Student: The target is a DUF192 domain-containing protein, with this sequence: MAVFLLIAINTGFAQTSAMRLPVDPDPLVVLTSAGEVAFNIEIADEPAERQRGLMFRQSMPVDRGMLFIFPAESRQGFWMQNTPLALDLLFVSADGEVRAIAAGTPFSTASISPNVESQFVLELLAGTAQKMGIEVGDRLRHPRIEAAGAQ

The starting minibinder is: MFLYSWDKEHEEANYLLEKALAKFEIYRKQGGPSKSAIKEIKRLFEEALEAYEKAGDPEHYLRIKEHVEWALIYLEELNQ

Modelled complex:
Amino acid sequence: MAVFLLIAINTGFAQTSAMRLPVDPDPLVVLTSAGEVAFNIEIADEPAERQRGLMFRQSMPVDRGMLFIFPAESRQGFWMQNTPLALDLLFVSADGEVRAIAAGTPFSTASISPNVESQFVLELLAGTAQKMGIEVGDRLRHPRIEAAGAQ
Amino acid sequence: MFLYSWDKEHEEANYLLEKALAKFEIYRKQGGPSKSAIKEIKRLFEEALEAYEKAGDPEHYLRIKEHVEWALIYLEELNQ
């Protein structure tokens, strides 16, 4: 028992490495006024996952995002500690509506906490929202968001 | 990355942390904070942590504490 634990600790792999989550089999779709935009997402729905997020991630495909899922709708605070990627942060209501879009500056420790309530936050590479025409009021479609909206 | 949620129990703690982070960000960008500035920032972070401890949710408190400790080590390295 103790020997196996010591071996795992001694490998030291995750001290400053990026977290990798499975790419969800269902794309997340944003319903914009100009049409649908799809992203492949990693889902952070556990406390440690939400805390780690995209920290230390050096690159990400342009059509990749991370969906943060919270147990209840609330005003959420985010930051960019240890985060080299520049990001767009989309704050999304329990029923899937984008309520705020904020910029994440690499390595900033300033709080990003728009005055809206959200149950989801979608992180995309910076500039993606503008490029794809994603705006406040647009709706997200994904099974995990639809499940939250059901109750 | 997620930092905190605004609820009634954590409102004061979040405010104190936000204040500490704002001061920390200023000195992080400027570099070379004085020993008195470091001491002030440490005090602000300690006040925030005490408020989180009182607010409950021990796992969240420990995660915030981890981030605060990183920030304090960073400040000491800048000044040394």

Tutor: All the structures and effects on binding described here come from a structure prediction model, not from laboratory measurements.

Student: How does the first candidate, F24Y+E66G, fare?

Tutor: Binder F24, in helix 1, rests against target T109, while E66, in helix 3, grazes target Q51. The pair is predicted to be neutral, so the starting design stays. Tyrosine keeps the T109 contact, suggesting that either ring fits. Glycine makes no lasting contact, and binder R63 loses a hydrogen bond to target Q51.

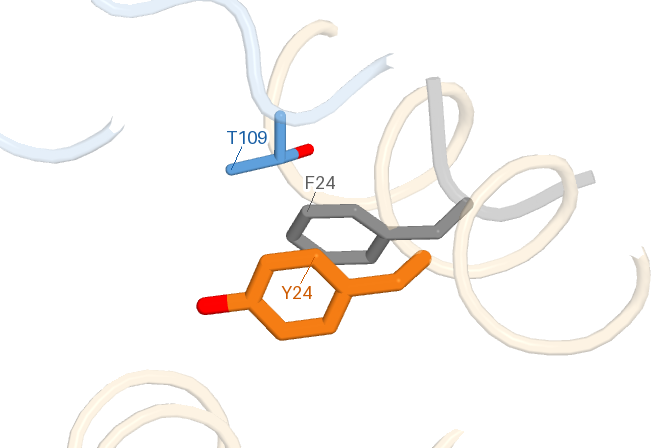
F24Y beside target T109, with the old side chain gray, the new one orange and the target blue. Each close-up shows one of several predicted models, with close polar atoms joined by dashes; the text goes by what most predictions agree on, which may be fewer bonds.

Student: What about F2Q+H67L?

Tutor: F2, in the binder's strand, lies against target R50, F70 and F78 and shares a backbone hydrogen bond with R50. H67, in helix 3, hydrogen-bonds to target Q51 and Q81 and touches W79. Predicted affinity is about unchanged, and neither edit is kept. The binder's placement is uncertain, so contacts cannot explain this tolerance.

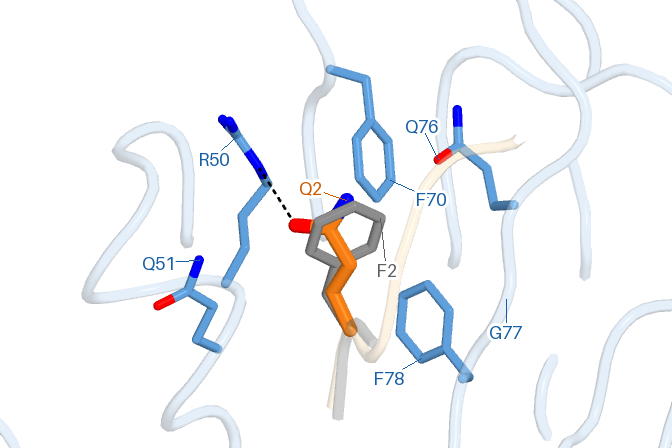
F2Q with target R50, Q51, F70 and F78.

Student: And F2Y+L3Y?

Tutor: Next to F2 and its contacts, binder L3 sits against target F78 and W79 and pairs with the backbone of G77. This candidate is predicted to bind worse and is dropped. No reliable pose emerges, though tyrosine may be too bulky for position 3.

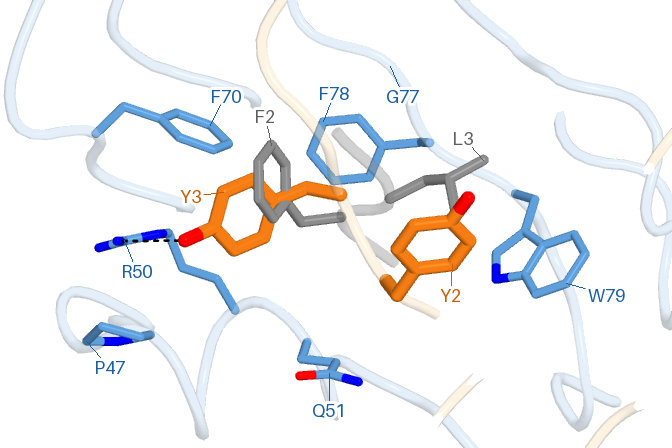
F2Y+L3Y with target R50, F70, G77, F78 and W79.

Student: What happens with F2Y+R63F?

Tutor: Binder F2 meets target R50, F70 and F78, and R63, in helix 3, touches and hydrogen-bonds to target Q51. Predicted affinity rises sharply, making this the best design so far. Y2 preserves the phenylalanine's contacts. F63 leans on target Q51 without hydrogen bonds, and binder H67 lets go of Q51. An uncharged ring may suit this spot, flanked by target R50 and R52, better than another arginine, but neither edit is tested alone.

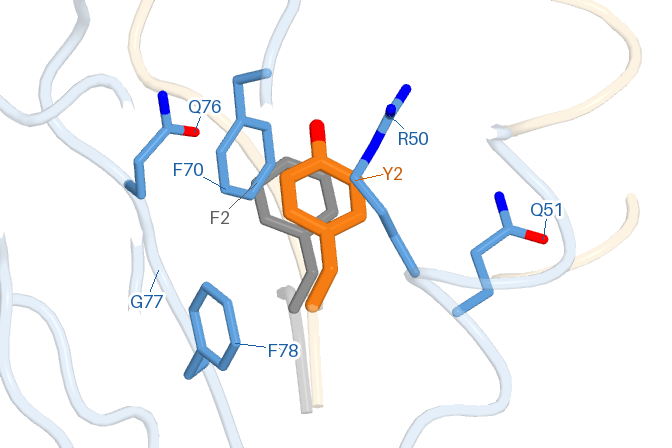
F2Y with target R50, Q51, F70 and F78.

Student: From that design, what does Y4Q+L21G do?

Tutor: Y4, in the binder's strand, pairs with target G77 and hydrogen-bonds to S111. L21, in helix 1, presses against target W79. Predicted affinity falls steeply, and the binder cannot be placed with confidence. Losing both a ring and a leucine probably strips away packing, and glycine may loosen the helix.

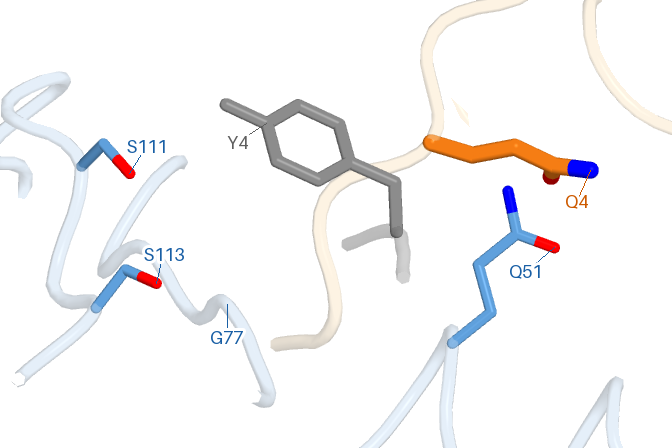
Y4Q with target Q51, G77, S111 and S113.

Student: How about L21E+I73W?

Tutor: Binder L21 contacts target W79, while I73, in helix 3, only brushes target F4. The pair is predicted to be strongly deleterious. The pose is unreliable, but a charge beside the tryptophan, extra bulk at position 73, or both could be responsible.

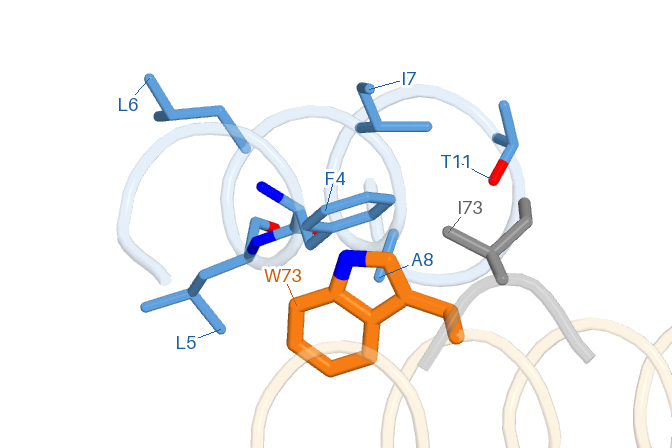
I73W, overlaid on the earlier design's pose, with target F4, L5, L6, I7, A8 and T11.

Student: What comes of R28V+H67M?

Tutor: R28, in the binder's helix 1, lies against target F107, and binder H67 against target W79. Predicted affinity is much lower, with no trustworthy arrangement to inspect. Valine has less reach than arginine and favors helices less, though the methionine could also contribute.

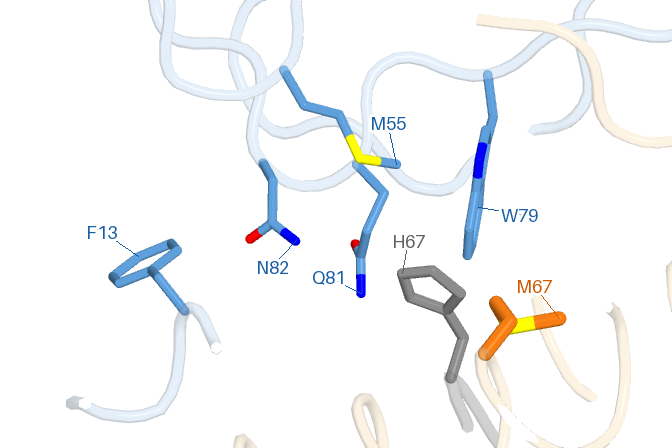
H67M with target M55, W79, Q81 and N82.

Student: And L21Y+E76Y?

Tutor: Binder L21 rests on target W79, whereas E76, in helix 3, has no persistent partner on the target. This candidate is predicted to bind far worse. Its placement is unresolved, so it is only a guess that tyrosine crowds the space leucine fills.

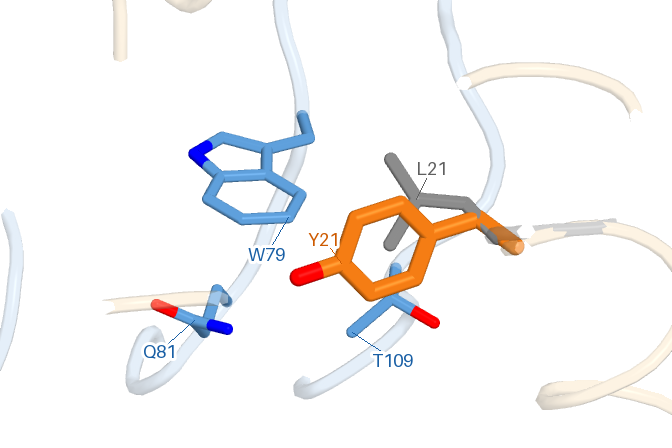
L21Y with target W79, Q81 and T109.

Student: What does M1Q+L21R give?

Tutor: M1 begins the binder's strand, nestled among target residues including L54, M55, F68 and M80, with backbone hydrogen bonds to W79 and E123. Binder L21 also touches target W79. Predicted affinity falls a long way. Q1 hydrogen-bonds to target T83 and the Q81 backbone but loses L54, F68 and M80. R21 keeps target W79 and bonds to the T109 backbone, while binder Y4, W6 and E25 each lose a hydrogen bond. The new polar contacts apparently cannot make up for these losses.

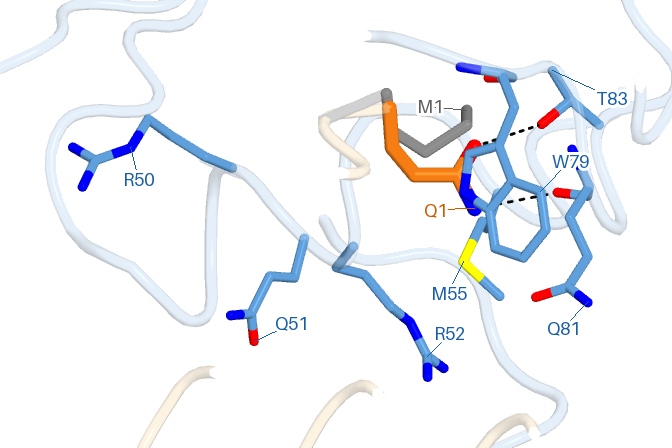
M1Q with target R52, M55, W79, Q81 and T83.

Student: How does L21H+F24Q compare?

Tutor: These helix 1 residues cover target W79 and T109, respectively. The edits are predicted to be highly deleterious together. H21 still meets W79, but Q24 hardly reaches T109. This face of the binder's helix seems to need hydrophobic side chains.

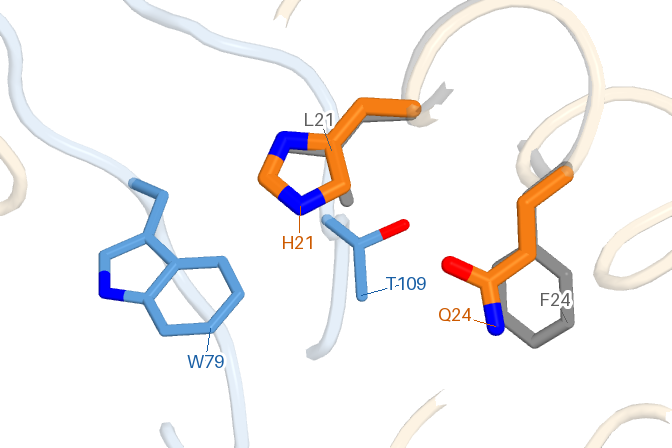
L21H+F24Q with target W79 and T109.

Student: What about H67Q+Y74E?

Tutor: The best design so far still carries only F2Y+R63F. In its helix 3, H67 touches target W79 and Y74 has no stable target contact. Predicted affinity is higher, and both edits carry forward. Q67 stays against W79 and E74 finds no steady partner, so the contacts leave the gain unexplained.

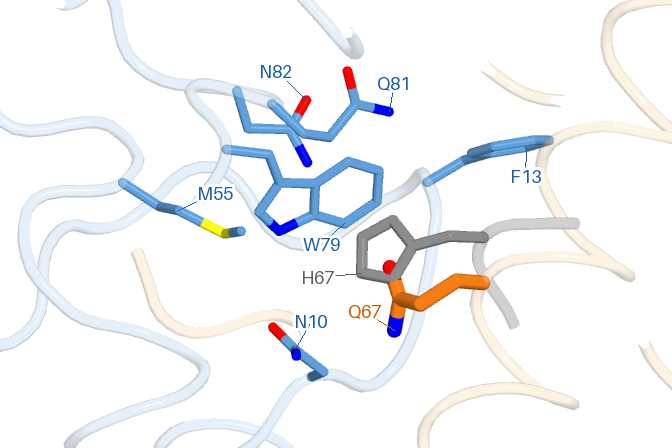
H67Q with target M55, W79, Q81 and N82.

Student: And S5T+F24L?

Tutor: S5, in the binder's strand, hydrogen-bonds to target Q76, and binder F24 covers target T109. This candidate is predicted to bind much worse. T5 retains the bond, but L24 only skims T109. Binder M1 gains packing with target W79 and M80 and loses it with E123, while binder Y2 parts from target Q51. Leucine may replace the broad ring poorly, though this pair alone cannot show that.

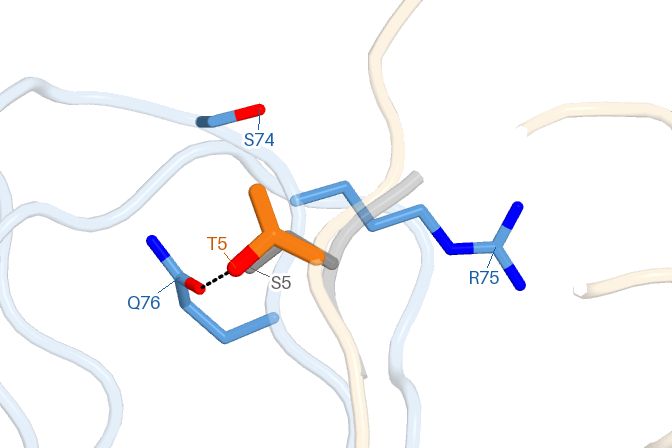
S5T with target S74, R75 and Q76.

Student: What is the result of Y2R+E66F?

Tutor: Binder Y2 sits among target R50, Q51, F70 and F78, while binder E66 makes no consistent contact. Predicted affinity falls greatly, and the pose is uncertain. Arginine may be repelled by target R50, a problem the uncharged glutamine tried earlier would avoid. An exposed phenylalanine at position 66 could also be costly.

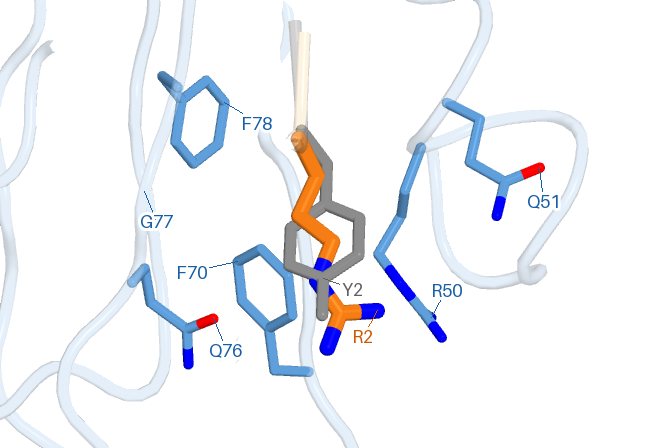
Y2R with target R50, Q51, F70 and F78.

Student: How does S5T+W70M do?

Tutor: Binder S5 bonds to target Q76, and W70, in helix 3, now lies against target G12. The pair is predicted to be beneficial and gives the new best design so far. T5 keeps its bond and M70 just grazes target N82, which offers no clear explanation. Since S5T is tolerated here, F24L becomes the likelier cause of the loss with S5T+F24L.

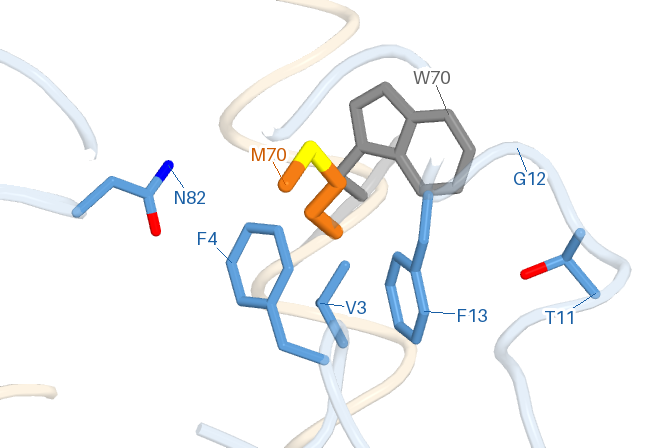
W70M with target T11, G12, F13 and N82.

Student: What about F24L+E66T?

Tutor: Binder F24 still rests on target T109, and binder E66 lacks a regular target partner. Predicted affinity is lower, so the edits are discarded. L24 maintains the T109 contact and T66 gains none, so the contacts show no obvious cause. Still, both candidates containing F24L lose ground, which suggests a preference for a ring.

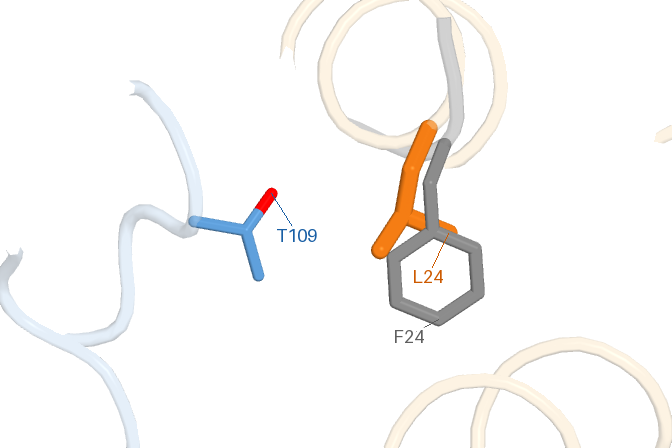
F24L beside target T109.

Student: And M1Q+E18Q?

Tutor: Binder M1 is tucked against target R52, G53, L54, M55, T83 and E123. E18, in helix 1, lightly touches target S111. Predicted affinity falls sharply. Q1 hydrogen-bonds to target E123 and the L54 backbone but loses T83, while Q18 bonds to the target's T109 backbone and meets A110. Binder N14 and F63 gain contacts, but Y4, W6 and L21 lose hydrogen bonds. As before, glutamine seems a poor substitute for methionine in a partly hydrophobic pocket, although the edit is not isolated.

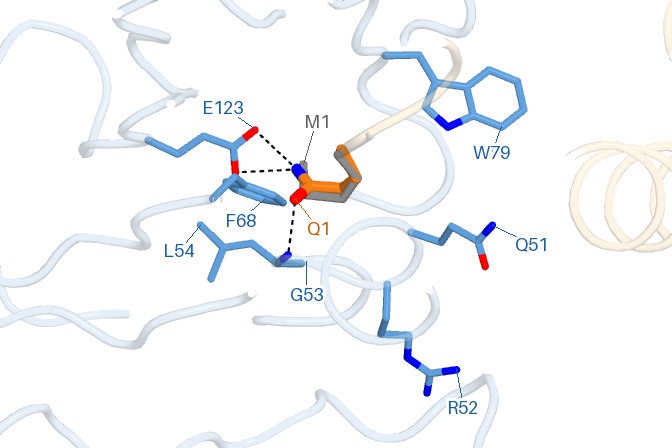
M1Q with target R52, G53, L54, W79 and E123.

Student: Which design is best overall?

Tutor: The one carrying F2Y+S5T+R63F+H67Q+W70M+Y74E. It is predicted to bind far better than the start, and its interface is modelled with confidence. Its sequence is: MYLYTWDKEHEEANYLLEKALAKFEIYRKQGGPSKSAIKEIKRLFEEALEAYEKAGDPEHYLFIKEQVEMALIELEELNQ

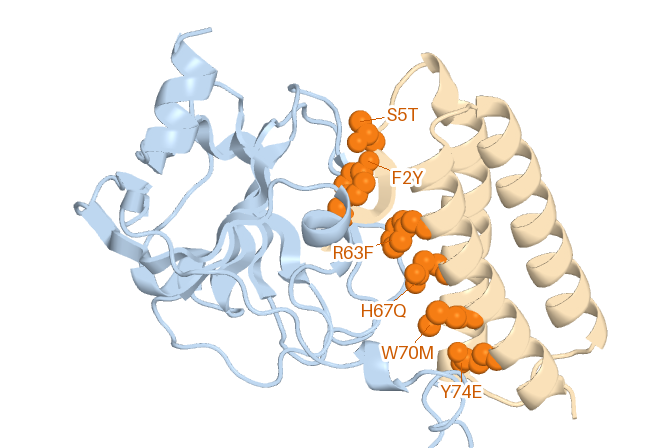
The final complex, with the target pale blue, the binder pale orange and side chains that differ from the start as orange spheres.

Student: What does this target want from a binder?

Tutor: The predictions favor an N-terminal strand and adjoining loop whose backbone hydrogen-bonds to target R50, R75, G77 and W79. Along that strand, they favor methionine at position 1, beside target L54 and M55, and leucine at 3, against target F78 and W79. The best design has tyrosine at 2, among target R50, F70 and F78, tyrosine at 4, bonding to target S111, and a small hydroxyl side chain at 5 for target Q76.

On helix 1, they favor leucine at 21 against target W79 and an aromatic ring at 24 over target T109. Binder E25 and R28 add hydrogen bonds to the target loop from F107 to T109. On helix 3, the favored combination has phenylalanine at 63 against target Q51 and glutamine at 67 against target W79.

They disfavor candidates with glutamine at 1, arginine at 2, leucine at 24, or any of the replacements tried at 21. Because the edits come in pairs, each of these preferences is an inference. Broadly, the predictions favor preserving well-fitted hydrophobic contacts over trading them for new hydrogen bonds.